Fitting a Minibinder to the Helices of an ESAT-6-like Protein

How do you hold on to a long, mostly helical surface where greasy and polar groups lie side by side? That is the problem posed by our target, an ESAT-6-like protein from Actinomycetes. Its methionines, leucines and aromatic rings offer places to bury carbon, while the polar side chains among them need either a partner or access to water.

The target sequence is MSSYRFDFTQADATLTDMNQINTRIKTALSDMESSVERTLQEWTGAAQTQYYASKAAWNQAANEMTIYLEQARNTLLQISDNYGTTEQRHAQIWNDVRGG

Our starting binder, a 92-residue minibinder, is DEFEKLIKELEKKIKELKKMLDDDDDDDEFKEAKKILKKIVKLQEEQKKELEKLYKIVGKHGDEFGKDFIEIAKMTAEQLKPLKKMAKLIKQ

Predicted structure:
Amino acid sequence: MSSYRFDFTQADATLTDMNQINTRIKTALSDMESSVERTLQEWTGAAQTQYYASKAAWNQAANEMTIYLEQARNTLLQISDNYGTTEQRHAQIWNDVRGG
Amino acid sequence: DEFEKLIKELEKKIKELKKMLDDDDDDDEFKEAKKILKKIVKLQEEQKKELEKLYKIVGKHGDEFGKDFIEIAKMTAEQLKPLKKMAKLIKQ
Repeated sequence: MSSYRFDFTQADATLTDMNQINTRIKTALSDMESSVERTLQEWTGAAQTQYYASKAAWNQAANEMTIYLEQARNTLLQISDNYGTTEQRHAQIWNDVRGG
Repeated sequence: DEFEKLIKELEKKIKELKKMLDDDDDDDEFKEAKKILKKIVKLQEEQKKELEKLYKIVGKHGDEFGKDFIEIAKMTAEQLKPLKKMAKLIKQ
């Protein structure tokens, strides 16, 4: 039952949730930066450098995560289509639009 | 400290996810998806580490940022729940 009928609907919703949370965290960090910038003038140059380096590294990982979430979705969708479902048409829409 | 509690929970869940996805079965139809999910878990671990660094740097300059970091850590922990669900779905 379970592995032959992979539940892509749950998988799709799950991947969407992860991407939305990732975006909300990016926004929250960006909003916090606006407040932090008022105090950055008082920081040492080393502390400022460390702040921007860590923020950039976090954002880069978030950007890469979005790409991998899209790839995971497409991969799992193809697995679901191999079970002979009609969702194959809908699975290709994401891949065609994104160039994935 | 609530932020530190959340970070420790993240570390535990990331470790569990790595174990769940550590499968070298070449005949597994989900092999490619597991490989992609492993990369996502590594990125989440990287984000956790950078969030810890940000917390230490920013928190020294004001308690007002503590609430923001707790909220962000909670959202990060919420993200691990669907990732664990994904790992279970492809393990079946």

The binder meets the target mainly through its second and third helices. Every structure and outcome I describe is computed, and none is measured. Each variant is built on the best design so far, the incumbent, and compared with it. The residues being changed are always the binder's, and the partners they touch are the target's.

We begin with Q44M, in the second helix, where the binder's Gln44 lies against the target's Met65. Introduced into the binder, it gives an improved predicted affinity, and this variant becomes the incumbent. The methionine only grazes Met65, while far away the binder's Lys85 picks up the target's Thr14. A nonpolar side chain may suit these surroundings better than an amide, but the contacts do not really explain the gain.

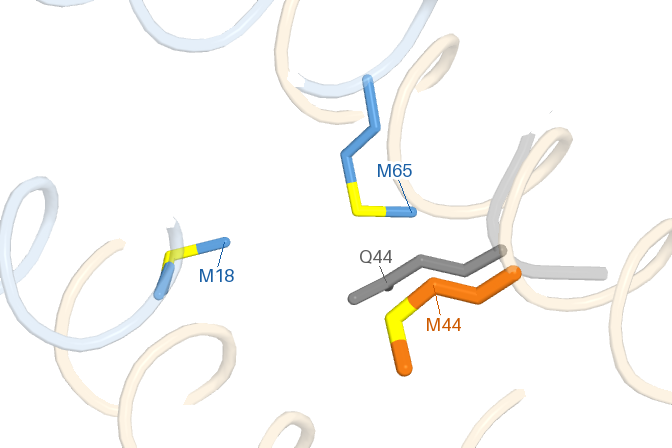
Q44M near the target's Met18 and Met65, with the old side chain gray, the new one orange and target residues blue, as in all the close-ups. Each close-up shows one of several predicted models, with close polar atoms joined by dashes; the text follows the consensus of the predictions, so the two can differ.

Further along that helix, E50T replaces a glutamate that hydrogen-bonds to the target's Ser54 and rests on Ala57 and Trp58. The change appears severely detrimental to predicted binding. Threonine still touches Ser54 and Trp58, but the hydrogen bond and the Ala57 contact are gone, and new contacts from the binder's Leu51 and Ile72 to Trp58 do not compensate. I infer that this position needs glutamate's reach and polar tip.

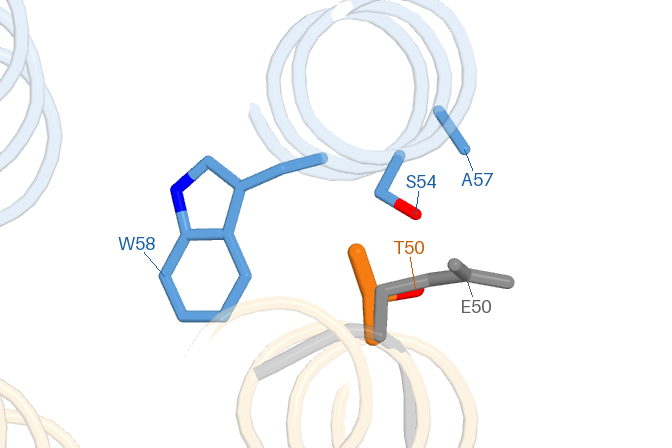
E50T with the target's Ser54, Ala57 and Trp58.

H61R alters the end of the second helix, where His61 sits against the target's Trp43. In the model, it probably impairs binding. Arginine still meets Trp43, so no partner is lost. Perhaps a compact ring fits the indole better than a long, flexible cation.

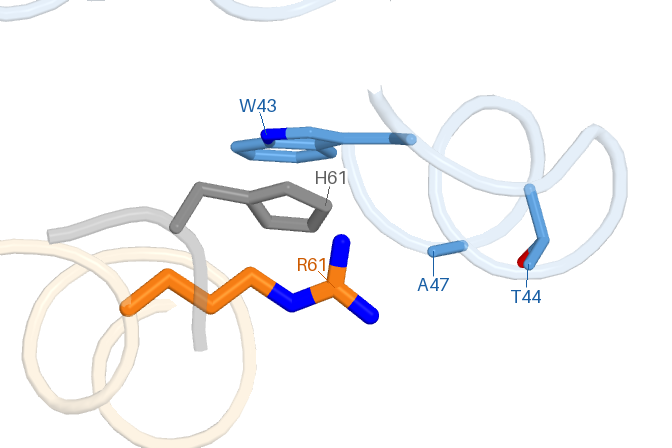
H61R with the target's Trp43, Thr44 and Ala47.

Now take F30I, L43M and I90R together. The binder's Phe30, in a loop, covers the target's Phe6, Leu76 and Ile79; Leu43 spans Ala61, Glu64, Met65 and Tyr68; and Ile90, in the third helix, touches Leu76. Our calculations indicate that the set disfavors complex formation. Ile30 keeps only Phe6, Met43 loses Ala61, and Arg90 merely brushes Tyr4. Neighboring contacts shift too, including the loss of the binder's Ala33 from Leu76. Uncovering that leucine is a plausible cost, though we cannot single out one change.

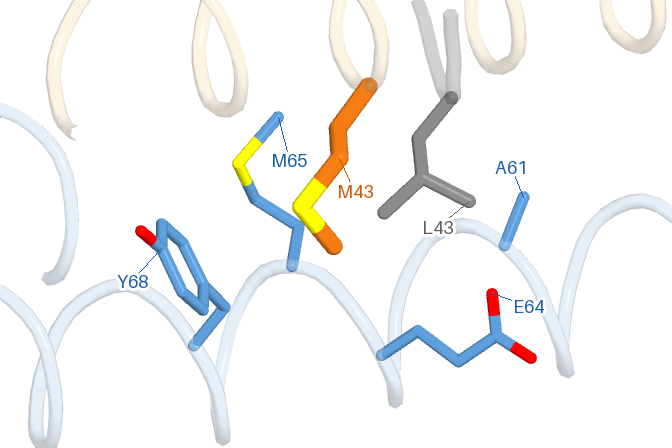
L43M with the target's Ala61, Glu64, Met65 and Tyr68.

Another variant combines I40V, L43E and Q79D. The binder's Ile40 contacts the target's Met65, Tyr68 and Leu69, next to Leu43, while Gln79 on the third helix touches Ile21 and hydrogen-bonds to the backbone of Met18. This binder is predicted to engage the target far less tightly than the incumbent does. No reliable bound arrangement emerges, so there are no new contacts to inspect. Chemistry offers suspects: Glu43 would sit near the target's Glu64, and aspartate lacks glutamine's hydrogen-bond donor.

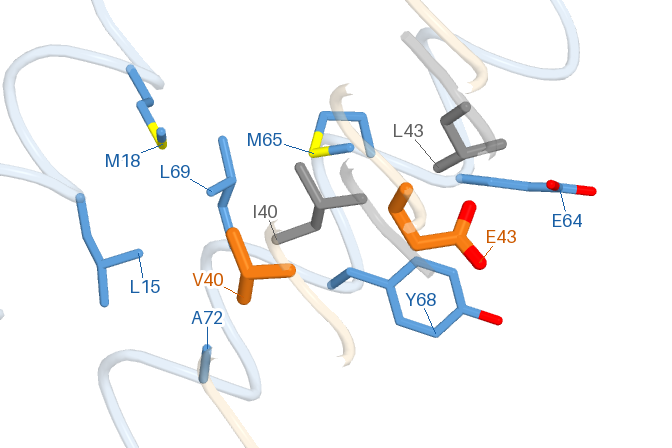
L43E and I40V with target residues including Glu64, Met65, Tyr68 and Leu69.

I36L, E50G and H61N span the second helix. The binder's Ile36 lies on the target's Tyr68, Gln71 and Ala72, Glu50 bonds to Ser54, and His61 meets Trp43. Compared with the incumbent, the trio produces much looser predicted binding. Leu36 loses Tyr68, Gly50 hardly reaches Trp58, and Asn61 stays on Trp43; the binder's Gln47 also leaves Ala61. Glycine removes the hydrogen bond and tends to destabilize helices, but it may be only part of the trouble.

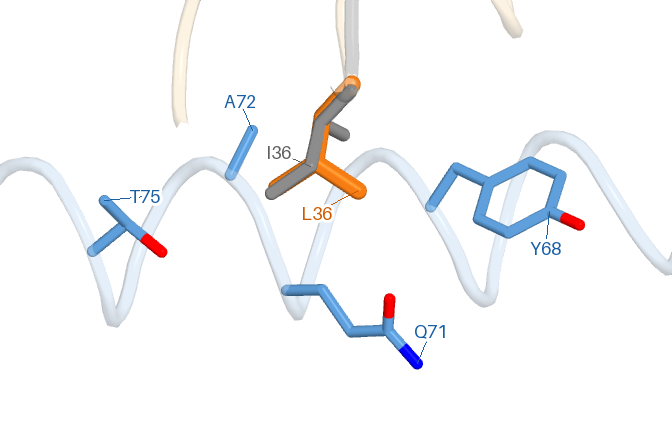
I36L with the target's Tyr68, Gln71, Ala72 and Thr75.

Consider E4K, A33V and H61K. The binder's Glu4, in the first helix, has no lasting partner, Ala33 touches the target's Leu76, and His61 touches Trp43. Introduced together, they give a badly compromised predicted affinity. Lys4 remains unengaged, Val33 adds Thr75, and Lys61 keeps Trp43. The contacts do not account for the drop, although losing the histidine ring is again a candidate.

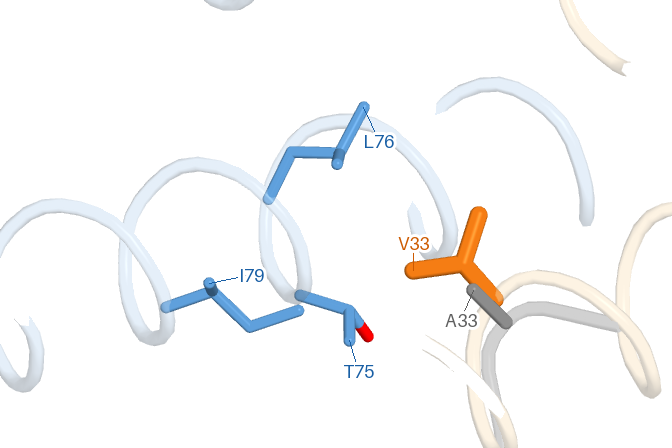
A33V with the target's Thr75, Leu76 and Ile79.

F69L, P82L and L89N all fall in the third helix. The binder's Phe69 lies on the target's Met32, Pro82 on Met18 and Ile21, and Leu89 on Gln10 and Ala11. In the calculation, the combination appears strongly detrimental to binding. Leu69 keeps Met32, Leu82 trades Ile21 for Thr14 and Asp17, and Asn89 moves to Phe6 and hydrogen-bonds to the backbone of Asp7. The binder also loses Lys85's contact with Thr14 and a salt bridge from Glu78 to the target's Arg24. This suggests that the helix has settled differently, conceivably because its proline is gone.

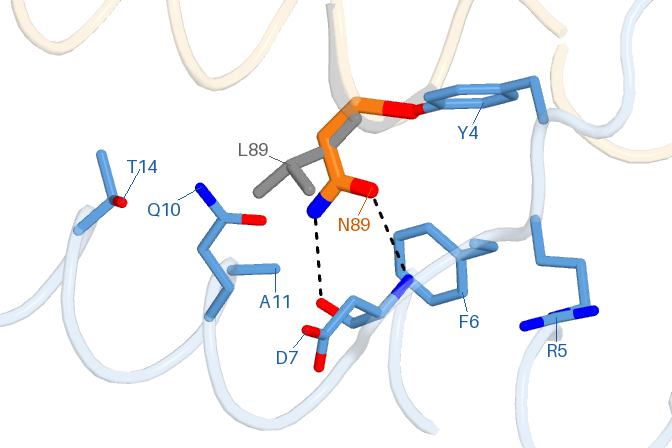
L89N with target residues including Phe6, Asp7, Gln10 and Ala11.

I36H puts an imidazole where the binder's isoleucine meets the target's Tyr68, Gln71 and Ala72. By our prediction, it probably impairs binding, and by a wide margin. Histidine gains a hydrogen bond to Gln71 and keeps Ala72, but loses Tyr68, just as leucine did. Apparently the new bond cannot pay for giving up nonpolar packing against that ring.

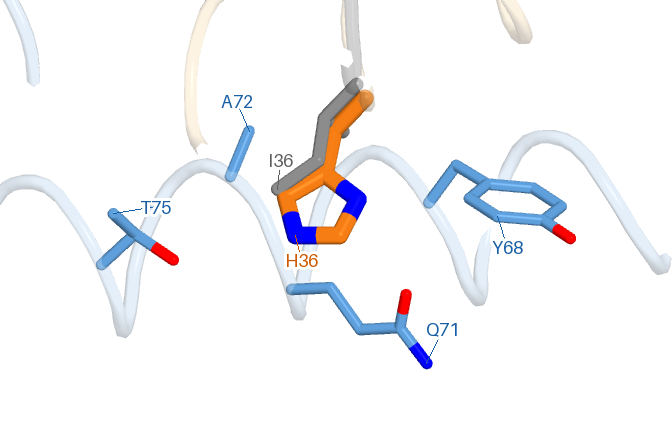
I36H with the target's Tyr68, Gln71, Ala72 and Thr75.

Next come I40M, H61M and I72Y. The binder's Ile40 rests on the target's Met65, Tyr68 and Leu69, His61 on Trp43, and Ile72 on Ala28, Leu29 and Met32. Our calculations indicate that these changes strongly disfavor complex formation. The binder finds no dependable placement. Tyrosine might crowd the space Ile72 fills, and the histidine is missing, but these are guesses that cannot condemn any one change.

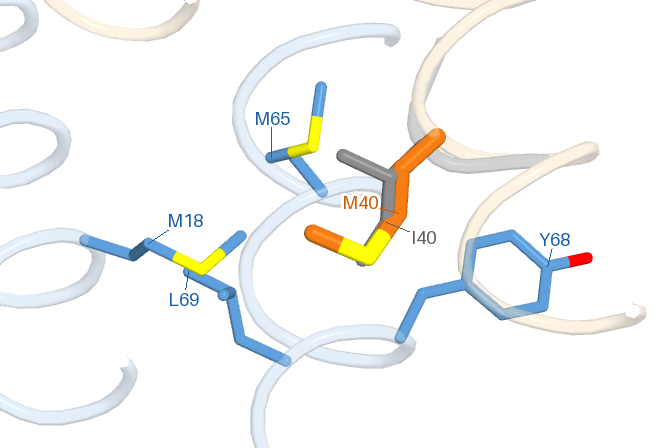
I40M with the target's Met18, Met65, Tyr68 and Leu69.

E78W replaces the third-helix glutamate that forms the salt bridge with the target's Arg24. The binder bearing it is expected to engage the target less tightly than the incumbent does. Tryptophan only skims Ile21 and Arg24, so it seems to surrender a charge pair for very little packing.

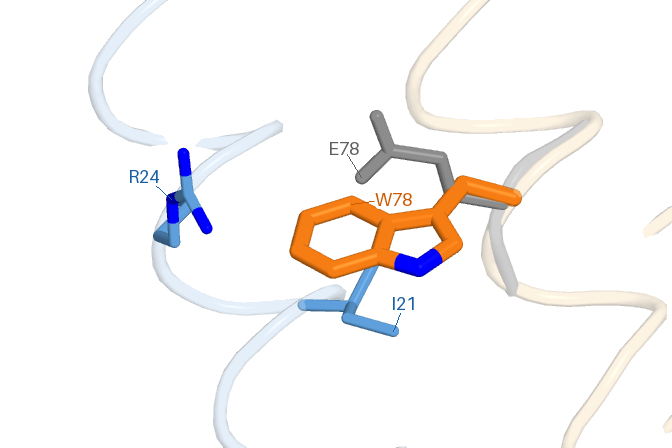
E78W with the target's Ile21 and Arg24.

Back on the second helix, we have Q47M, E50S and H61R. The binder's Gln47 contacts the target's Trp58 and Ala61, Glu50 bonds to Ser54, and His61 meets Trp43. Against the incumbent, they produce far looser modelled binding. Met47 adds Ala62, the binder's Met44 now packs against Met65, and Arg61 keeps Trp43, but Ser50 retains only Trp58. H61R was already unfavorable alone, and shortening residue 50 plausibly deepens the loss. The effect of Q47M cannot be separated out.

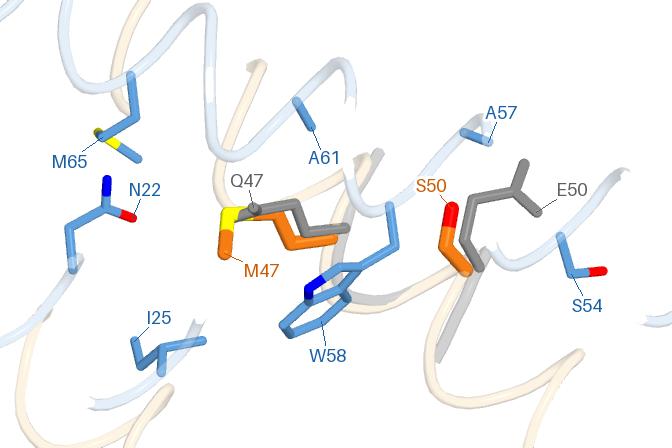
Q47M and E50S with target residues including Ser54, Ala57, Trp58 and Ala61.

L83F enlarges a third-helix side chain that touches the target's Met18. Introduced into the binder, it leaves the predicted affinity roughly conserved, and the incumbent stays. Phenylalanine meets the same methionine and nothing more, suggesting room for a ring but no reward for one.

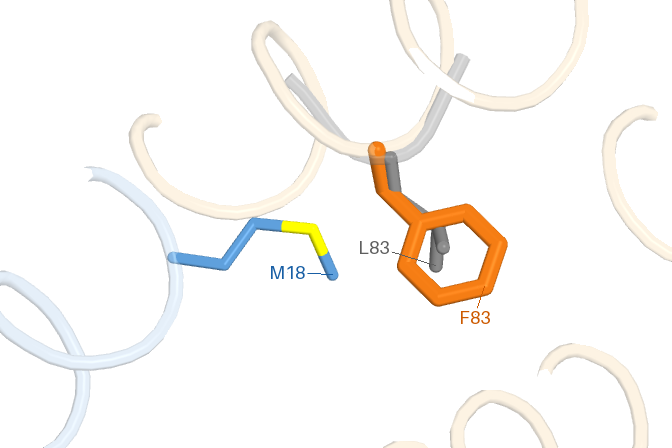
L83F with the target's Met18.

H61N, now alone, exchanges the histidine on the target's Trp43 for a small amide. It appears highly detrimental to predicted binding. Asparagine still touches Trp43, so the list of partners cannot explain this. Together with the arginine result, it suggests that the ring itself matters.

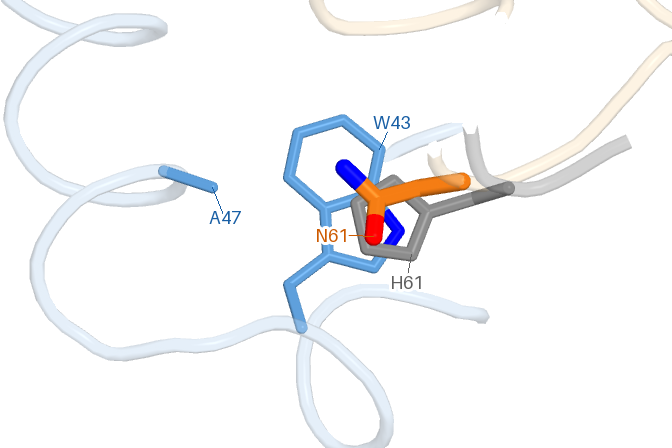
H61N with the target's Trp43 and Ala47.

L54F changes a second-helix leucine lying against the target's Tyr51, Ser54 and Lys55. The model says it probably impairs binding severely. Phenylalanine loses Lys55, and the binder's Val58 loses Tyr51, although Gln47 gains a backbone hydrogen bond with the target's Trp58. The larger ring may wedge apart surfaces that leucine lets close.

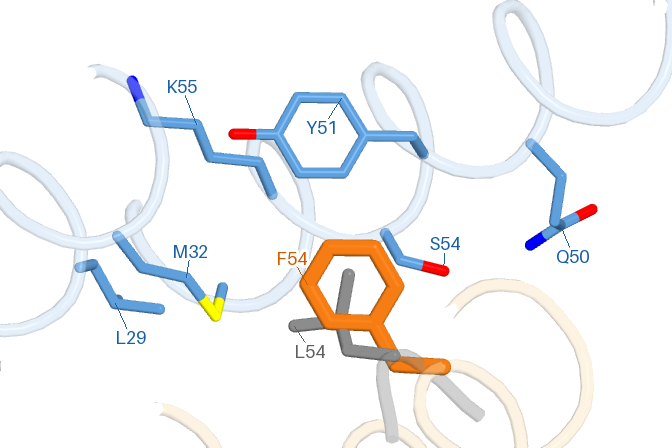
L54F with target residues including Tyr51, Ser54 and Lys55.

E78D keeps the charge of the glutamate paired with the target's Arg24 but removes a methylene. Our calculations indicate that it disfavors complex formation. Aspartate loses the salt bridge and just grazes Ile21, while the binder's Ile90 picks up Phe6. The charge seems useful only if it reaches the arginine.

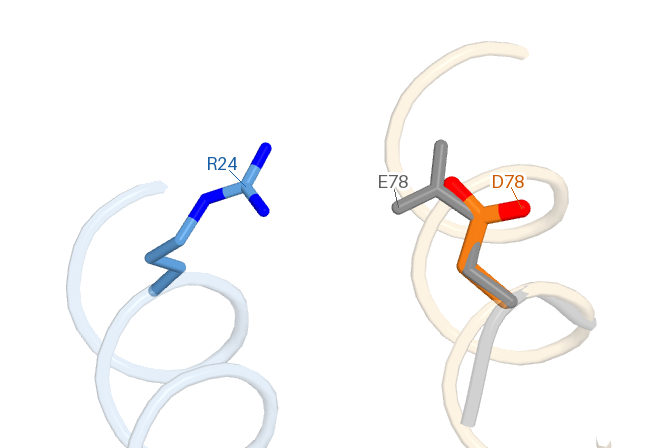
E78D with the target's Arg24.

I57L, E78M and I90M involve both contacting helices. The binder's Ile57 touches the target's Trp43, Gln50 and Tyr51, Glu78 pairs with Arg24, and Ile90 touches Leu76. This binder is predicted to engage the target much less tightly than the incumbent does. Leu57 and Met90 keep their partners, and the binder's Gln92 gains Tyr4, but Met78 swaps the salt bridge for contact with Ile21. That swap likely contributes, though the larger drop may also involve the other changes.

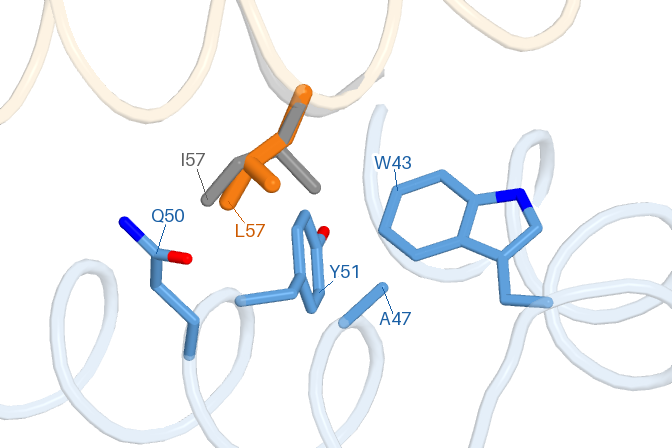
I57L with the target's Trp43, Ala47, Gln50 and Tyr51.

I40M, L43Y and Q47M occupy successive turns of the second helix. The binder's Ile40 meets the target's Met65, Tyr68 and Leu69; Leu43 meets Ala61, Glu64, Met65 and Tyr68; and Gln47 meets Trp58 and Ala61. Compared with the incumbent, they produce tighter predicted binding, and all three are carried forward. Met40 and Tyr43 keep every partner, while Met47 adds Ala62 and a backbone hydrogen bond with Trp58. The binder's Ile36 gains Thr75, and Met44 sits more fully on Met65. Flexible methionines and a broad ring may fill this stretch better, but the credit belongs to the group. Notice that I40M and Q47M both appeared earlier, in different company, in variants that fared badly.

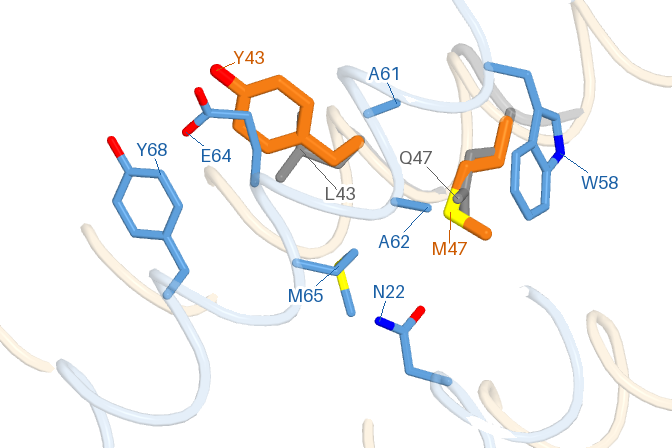
Q47M and L43Y with target residues including Trp58, Ala61, Ala62, Glu64, Met65 and Tyr68.

On this incumbent we try E46L, K53A and F65D. The binder's Glu46 and Lys53 only brush the target's Ala61 and Ser54, respectively, while Phe65, on the third helix, rests on Ser35 and Val36. Introduced together, they give a compromised predicted affinity. Leu46 and Ala53 remain marginal, and Asp65 holds no consistent contact. The binder's Ile36 also loses Thr75, and Ile72 loses Met32. Replacing a packed ring with a charge is the likeliest cause, though it is not tested alone.

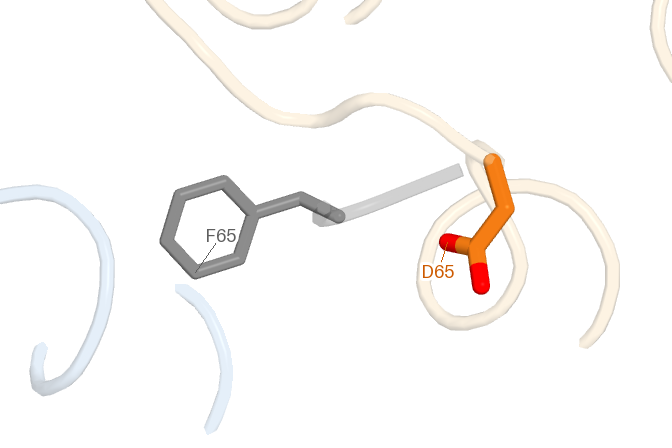
F65D, with the old binder laid onto the new pose and no target residue close enough to be drawn.

The best design overall carries Q44M together with I40M, L43Y and Q47M. It is predicted to bind far better than the start, with a confidently modelled interface.

Its sequence is DEFEKLIKELEKKIKELKKMLDDDDDDDEFKEAKKILKKMVKYMEEMKKELEKLYKIVGKHGDEFGKDFIEIAKMTAEQLKPLKKMAKLIKQ

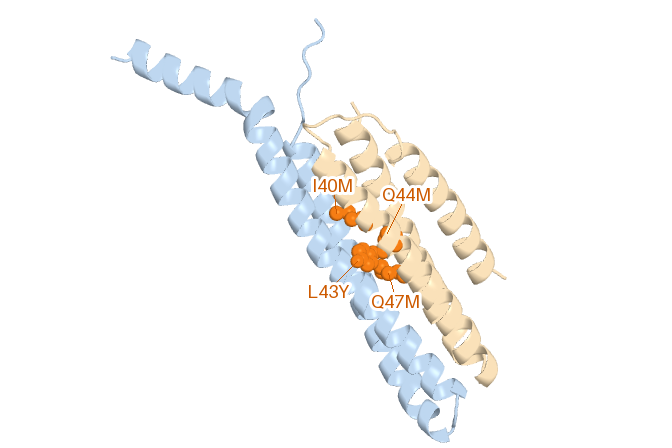
The whole final complex, with the target pale blue, the binder pale orange and the side chains that differ from the start as orange spheres.

So what does this target want? The predictions favor a largely nonpolar strip on the binder's second helix, with methionines at 40, 44 and 47 and tyrosine at 43, covering the target from Trp58 to Leu69. Around it, they favor keeping the binder's Ile36 against Tyr68, Leu54 against Tyr51 and His61 against Trp43. They also favor two full-length glutamates: Glu50 to hydrogen-bond with the target's Ser54, and Glu78 to pair with its Arg24. With less certainty, since the evidence comes from combined changes, they support keeping the binder's Phe30, Phe65, Ile72, Gln79 and Pro82. Position 83 accepts either leucine or phenylalanine.

The predictions argue against shortening those glutamates, replacing the histidine, enlarging Leu54 to a ring, or trading established nonpolar packing for a polar group, even one that brings a new hydrogen bond.